Designing a minibinder against a Paenisporosarcina DUF1934 protein

The target is a DUF1934 domain-containing protein from Paenisporosarcina, and the sequence used here may be a single domain of it. Its binding site is made mostly of beta strands, with some loop residues, and offers a mix of aromatic, aliphatic and charged side chains.

Target sequence: MNTKVKVRLKTTIRQPNEEPEIYELWATGTLIEKDETSYLKYAEVQDDKDVNTTVKMGETEALVLRSGGINMRLPFIKDSEQTGSYDSEYGMLMVTTNTRQMTFEQNEHDGHFVVQYDLDVSGQPVGEYTLEFHYTEGSQ

Starting binder, 78 residues: GELEKQANTILLLALFFIELNFASDKTFDKLYEMLKEVLDKMDVSQEEKDEFYEAHRRIRRLWRRFQRENERIRRNYN

Predicted starting complex, target first:
Amino acid sequence: MNTKVKVRLKTTIRQPNEEPEIYELWATGTLIEKDETSYLKYAEVQDDKDVNTTVKMGETEALVLRSGGINMRLPFIKDSEQTGSYDSEYGMLMVTTNTRQMTFEQNEHDGHFVVQYDLDVSGQPVGEYTLEFHYTEGSQ
Amino acid sequence: GELEKQANTILLLALFFIELNFASDKTFDKLYEMLKEVLDKMDVSQEEKDEFYEAHRRIRRLWRRFQRENERIRRNYN
Repeated sequence: MNTKVKVRLKTTIRQPNEEPEIYELWATGTLIEKDETSYLKYAEVQDDKDVNTTVKMGETEALVLRSGGINMRLPFIKDSEQTGSYDSEYGMLMVTTNTRQMTFEQNEHDGHFVVQYDLDVSGQPVGEYTLEFHYTEGSQ
Repeated sequence: GELEKQANTILLLALFFIELNFASDKTFDKLYEMLKEVLDKMDVSQEEKDEFYEAHRRIRRLWRRFQRENERIRRNYN
């Protein structure tokens, strides 16, 4: 079942002794419900390239995939450390997510998926991240 | 060598932060200073160093273009 949606992603980054940084992204996309699993897909236009994002949403596990010129895989399991990857023209990074919280709520018209995690890149701590995906069934 | 690997890693981090939607002018300023510190230690021609600086500038321009497109979409979101 595929439903057109408006997507808003709010990313909050917290580093020691610094004010939180907040970034927002807006897109249109598709909610795909299959086998009792919800997927959020959206595309972004970046300079002559389409970057496609797929988010597998859940209450205990999730996955963020990005493709199109780059390839990124961020897995999340609540209360667990997971290994992901980022591959680009300049090389590959191994990344680690240590997921602290994950919530997923949806109804007939909208959904809210939140994951909070610590990010390590090639063994170096980067910071604490909160991803908040909001999607609303989109008509015009 | 090792310094070239460090310079490439800094460029890779710049792209990575764009893809995670958490890059800022502060992010790019920090990465630029890190890149400059590495390049100043490299015993290579200025032309070779300039290729790294050009790559960093290209990545920053990509990020600013992404911000403009996102702002355009935001205005139409409501």

The binder meets the site mainly through helix 1, the loop that follows it, and helix 3 with its short tail. All structures here are computed rather than measured, as is every verdict on whether binding grows, weakens or holds. Each mutant is compared with the parent sequence, meaning the best design up to that point.

1. What does L20Y do to predicted affinity for the target? Prediction: It lowers it. Leu20, on binder helix 1, rests against the target's Met72. With tyrosine there, the complex cannot be modelled reliably, so there are no new contacts to inspect. One possibility is that the larger ring and its polar hydroxyl fit poorly where leucine sat. Leu20 stays.

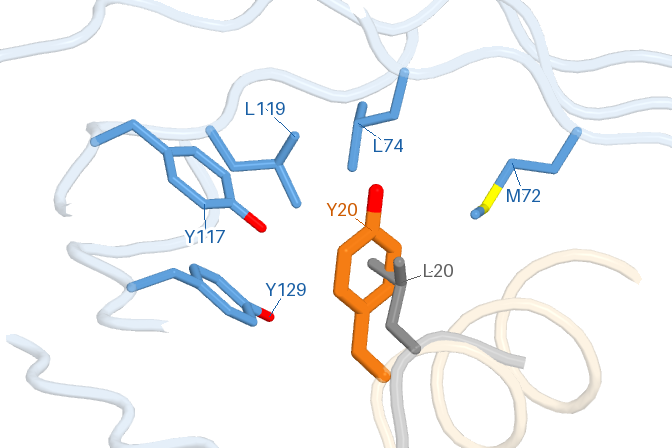
L20Y with target Met72, Leu74, Tyr117, Leu119 and Tyr129, showing the old side chain in gray, the new one in orange and target residues in blue. These views use one predicted model apiece and draw its polar contacts as dashes; the text goes by what most predictions agree on, which may be fewer bonds.

2. Is F22T expected to make this a better binder? Prediction: Yes, it is. In the loop after binder helix 1, Phe22 lies against target Ile13, Tyr23 and Tyr129, and the smaller threonine reaches the same partners. Elsewhere, binder Arg58 loses its hydrogen bond to target Tyr90, and binder Phe66 leaves target Leu25 and Glu44. These contacts do not explain the gain, though a compact side chain may sit more easily in the loop. F22T joins the parent sequence.

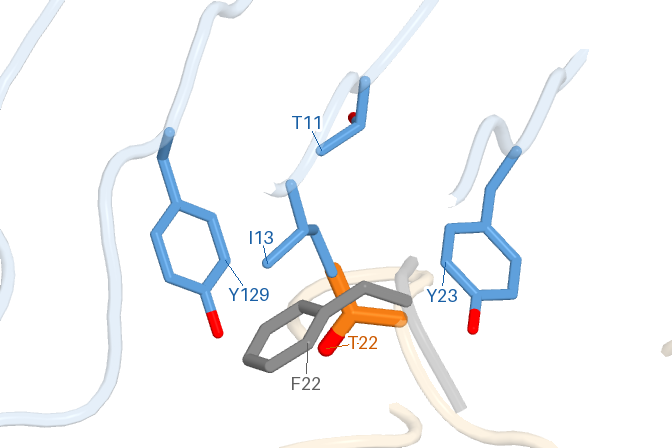
F22T beside target Thr11, Ile13, Tyr23 and Tyr129.

3. Would the F66L mutant be expected to bind less well than the parent sequence? Prediction: No, it would bind better. Position 66, on binder helix 3, touches target Gln46 as either phenylalanine or leucine. The unchanged contact leaves the cause open. Leucine favors helices and may cover this polar neighbor well enough without the bulk of a ring. F66L is carried forward.

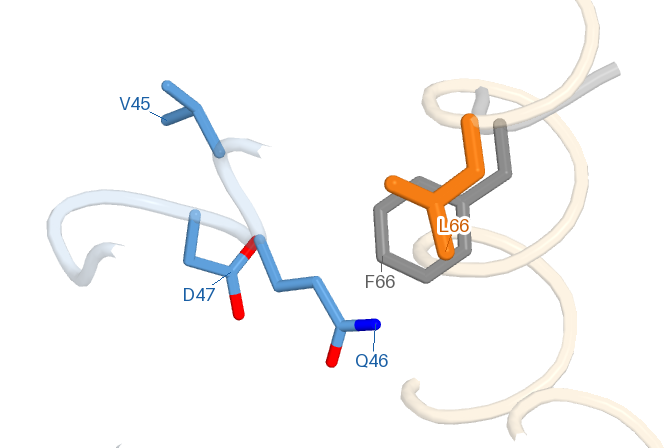
F66L near target Val45, Gln46 and Asp47.

4. How does R58W affect computed affinity? Prediction: It lowers it. In the model of the current parent sequence, Arg58 on binder helix 3 again forms a hydrogen bond to target Tyr90. Tryptophan finds no lasting partner, and the binder's neighboring Ile59 also comes away from Tyr90. A rigid ring probably cannot match the reach of arginine's flexible, polar side chain. Arg58 is retained.

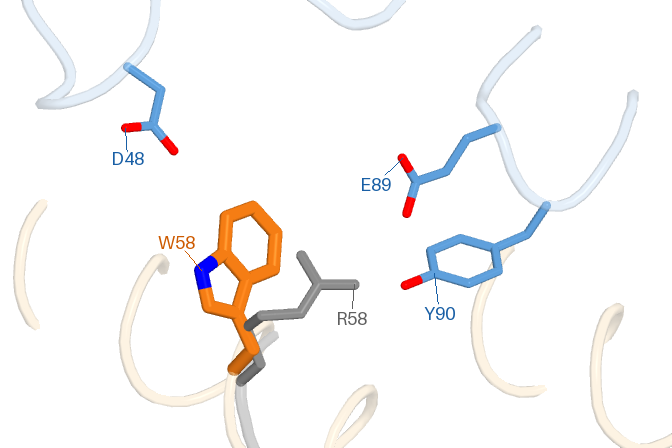
R58W with target Asp48, Glu89 and Tyr90.

5. Does L11Y improve modelled binding? Prediction: No, it makes it worse. Leu11, on binder helix 1, leans on target Tyr90, and so does the tyrosine that replaces it. The contacts therefore give no clear reason, but placing one aromatic ring by another is evidently no automatic benefit. The substitution is dropped.

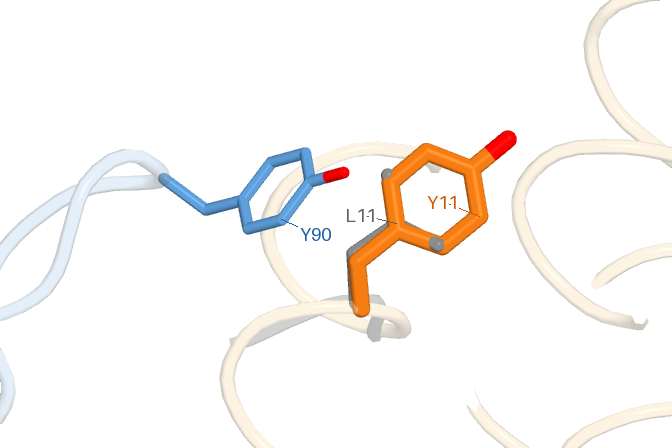
L11Y next to target Tyr90.

6. Is the L13P mutant expected to bind less well than the parent sequence? Prediction: Yes, far less well. Binder Leu13 only grazes target Leu93 and Val121, and the proline mutant yields no trustworthy bound arrangement. Proline lacks the backbone amide hydrogen that a helix uses for hydrogen bonding. It likely distorts helix 1, which would disturb much more of the interface than Leu13 itself covers. The parent sequence stands.

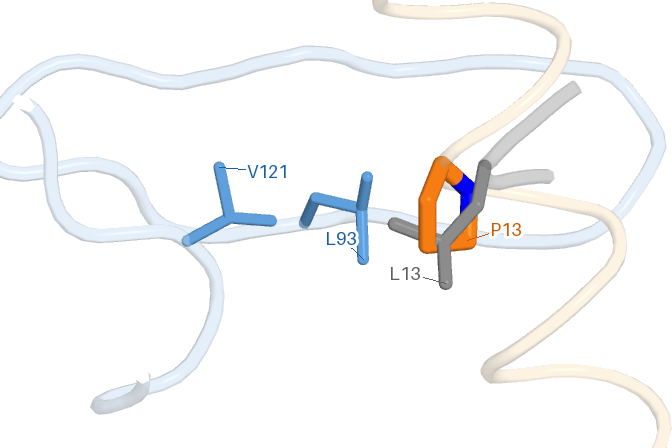
L13P with target Leu93 and Val121.

7. What happens to predicted affinity with F17V? Prediction: It falls sharply. Phe17 extends from binder helix 1 to target Val126, whereas valine makes no consistent contact with the target. Both are hydrophobic, but valine is probably too short to span the gap, and its branching close to the backbone is less comfortable in a helix. Phe17 remains.

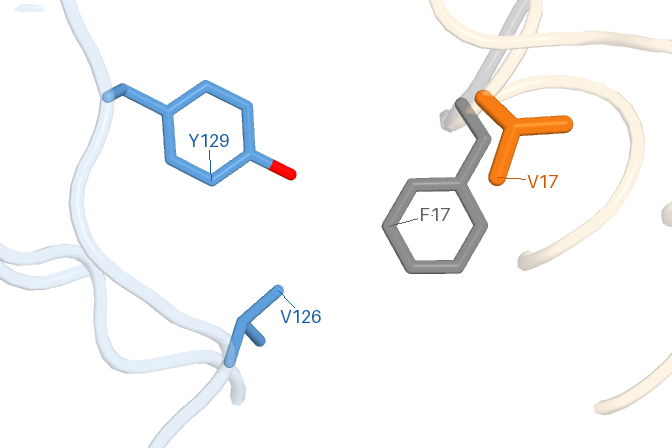
F17V with target Val126 and Tyr129.

8. Does L15V give a better binder in the model? Prediction: No, a worse one. Leu15 on binder helix 1 lies against both Tyr86 and Tyr90 of the target, and valine keeps only Tyr90. Leucine's extra length seems necessary to bridge these rings, so the parent sequence keeps it.

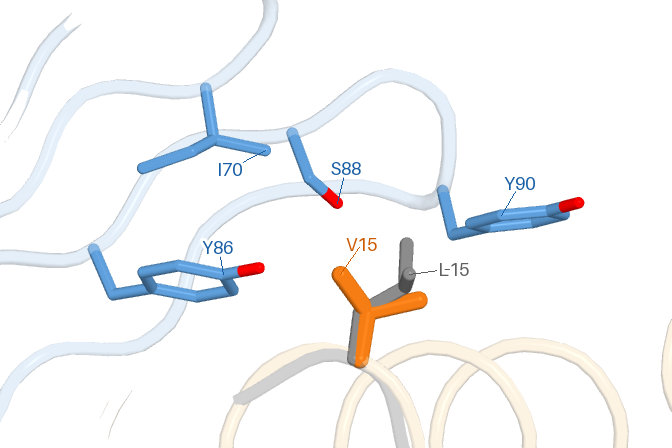
L15V near target Ile70, Tyr86, Ser88 and Tyr90.

9. Would the L12A mutant show weaker computed binding than the parent sequence? Prediction: No, it would bind better. Leu12 on binder helix 1 touches target Tyr86, Tyr90, Gly91, Met92 and Leu93, while alanine reaches only Leu93. Other contacts appear, however: binder Leu13 settles against target Val121, binder Asn21 forms a hydrogen bond to the backbone of target Glu24, and binder Ser24 meets target Tyr23. Removing bulk may let the helix and its following loop seat more closely. L12A is adopted.

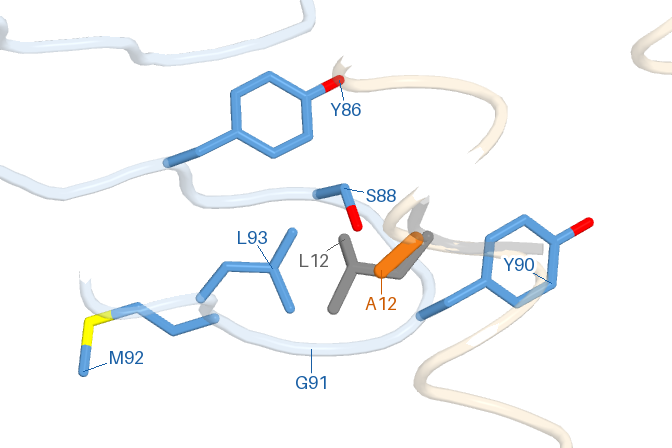
L12A with target Tyr86, Ser88, Tyr90, Gly91, Met92 and Leu93.

10. What does E19D do to modelled affinity? Prediction: It raises it. Glu19 on binder helix 1 makes a salt bridge and a backbone hydrogen bond with target Arg66 and rests on target Ile70 and Tyr86. Aspartate preserves these and trades a hydrogen bond to target Gln46 for one to Tyr86. The backbone of binder Leu15 also gains a hydrogen bond to Tyr86, although binder Leu20 loses target Met72. The shorter acid plausibly tightens the polar network around that tyrosine while still pairing with the arginine. E19D enters the parent sequence.

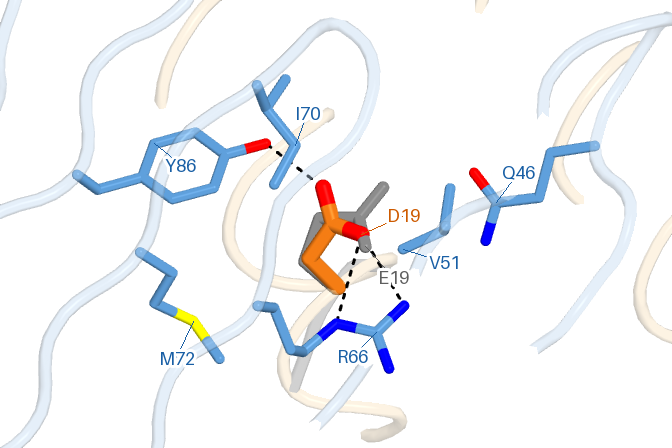
E19D among target Gln46, Val51, Arg66, Ile70, Met72 and Tyr86.

11. Is R74I predicted to make a better binder? Prediction: No, a far worse one. Arginine and isoleucine at this spot on binder helix 3 both touch target Trp26, but the surroundings change. Binder Asn70 no longer packs against Trp26, and binder Tyr77 loses its backbone hydrogen bond to target Lys6 and its contact with target Val7, picking up target Gln140 instead. The short, branched isoleucine may shift the helix end and loosen the tail's hold on the target's strands. Arg74 is kept.

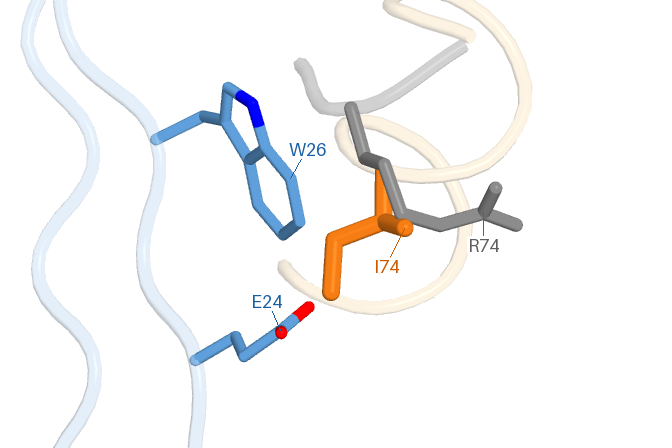
R74I beside target Glu24 and Trp26.

12. Would Y77F weaken predicted binding relative to the parent sequence? Prediction: No, the mutant would bind about as well. In the binder's tail, phenylalanine keeps the backbone hydrogen bond to target Lys6 and the packing against target Lys6, Val7 and Trp26, and it also reaches target Ala27. This suggests that the tyrosine hydroxyl contributes little. With no clear gain, Tyr77 stays.

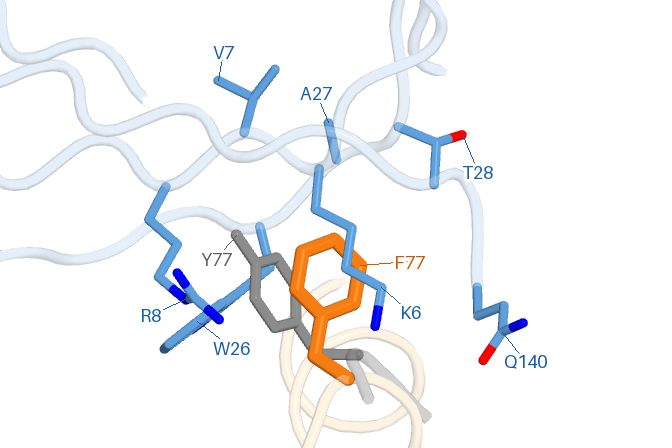
Y77F with target Lys6, Val7, Arg8, Trp26, Ala27, Thr28 and Gln140.

13. What is the effect of V44I on computed affinity? Prediction: It leaves it essentially unchanged. Position 44 is in a binder loop, where neither valine nor isoleucine holds any stable contact with the target. A conservative substitution away from the interface presumably has little to act on, and it is not carried forward.

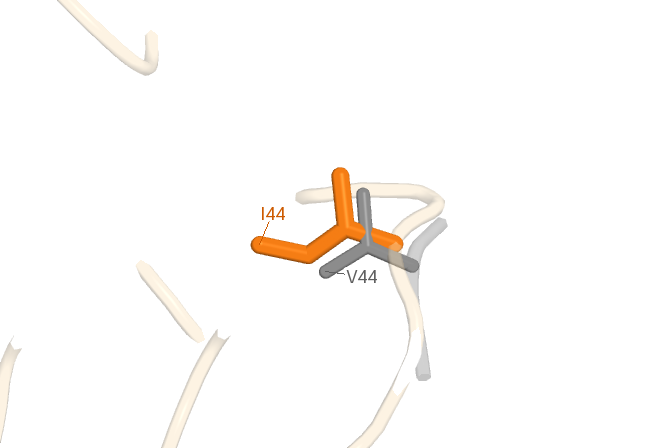
V44I, with no target residue near enough to be drawn.

14. Does A55F make the modelled binder any better? Prediction: No, it is about the same. Ala55 on binder helix 3 touches target Tyr90, and the much larger phenylalanine finds no further partner. There seems to be room for a ring here but little reward for it. Ala55 is retained.

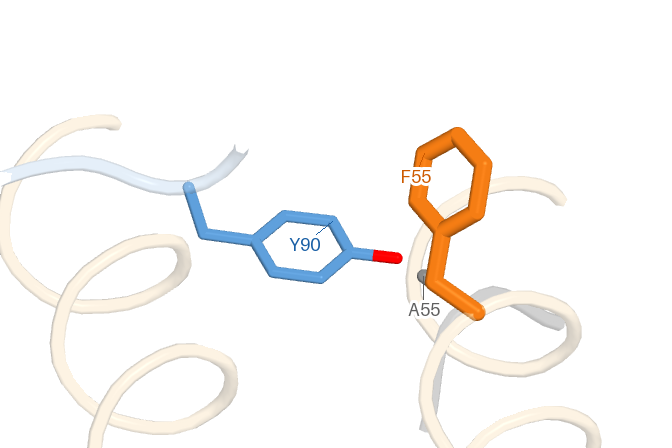
A55F next to target Tyr90.

15. Should we expect the N78Q mutant to bind less well than the parent sequence? Prediction: No, about as well. Asn78, the binder's C-terminal residue, only brushes target Lys6 and Gln140, while glutamine makes a backbone hydrogen bond to Lys6. Such a bond may be worth little at a chain end, where motion and competing water can offset it. The parent sequence is unchanged.

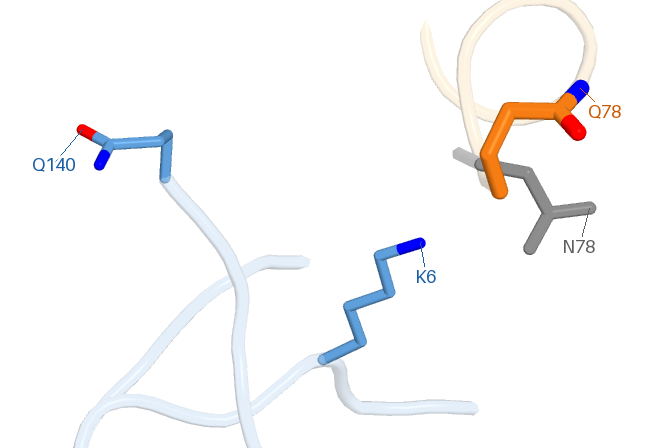
N78Q near target Lys6 and Gln140.

16. What does L13D do to predicted affinity? Prediction: It lowers it. Leu13 on binder helix 1 now sits against target Leu93 and Val121. Aspartate hardly reaches them, and binder Asp19 loses its contact with target Ile70. A short, charged side chain is probably a poor match for this nonpolar patch. Aspartate also supports a helix less well than leucine, though it is less disruptive than proline. Leu13 stays.

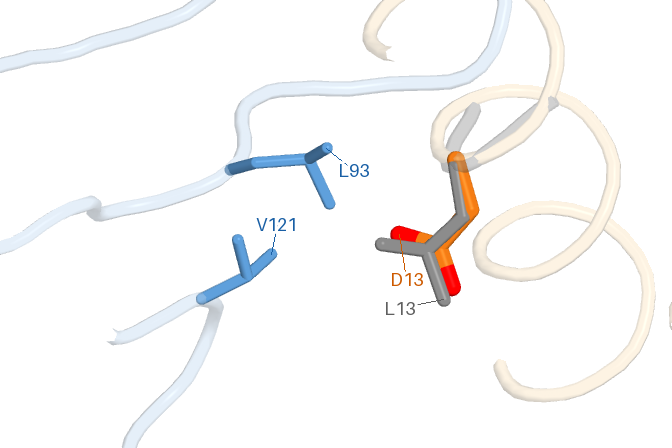
L13D with target Leu93 and Val121.

The best design in the series is L12A/E19D/F22T/F66L. It is predicted to bind far better than the starting binder, and its interface is modelled with confidence.

Final sequence: GELEKQANTILALALFFIDLNTASDKTFDKLYEMLKEVLDKMDVSQEEKDEFYEAHRRIRRLWRRLQRENERIRRNYN

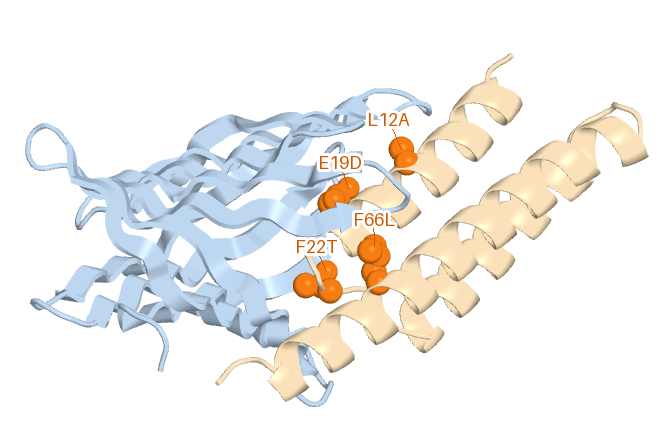
The whole final complex, with the target in pale blue, the binder in pale orange and the side chains of L12A/E19D/F22T/F66L as orange spheres.

For this target, the predictions favor a largely hydrophobic helix 1 with side chains of well-matched size. Binder Leu11 and Leu15 cover target Tyr90, with Leu15 also reaching Tyr86. Binder Leu13 meets target Leu93 and Val121, binder Phe17 reaches target Val126, and binder Leu20 ends up against target Tyr129. Binder Phe16 lies among target Met72, Tyr86, Leu93, Val95, Leu119 and Val121 and looks central, though no mutant tests it. Smaller residues are preferred at certain binder positions: alanine at 12, threonine at 22, leucine at 66, and aspartate at 19, where the short acid engages target Arg66 and Tyr86.

Along helix 3 and the tail, the predictions favor keeping binder Arg58, despite its lack of a steady contact in the final model, and especially Arg74, which joins binder Asn70, Ile73 and Tyr77 around target Trp26. Either tyrosine or phenylalanine serves at binder position 77, and the substitutions tried at 44, 55 and 78 make little difference. The binder changes to avoid, on these predictions, are above all proline at 13, valine at 17 and isoleucine at 74, followed by aspartate at 13, valine at 15, tyrosine at 11 or 20, and tryptophan at 58.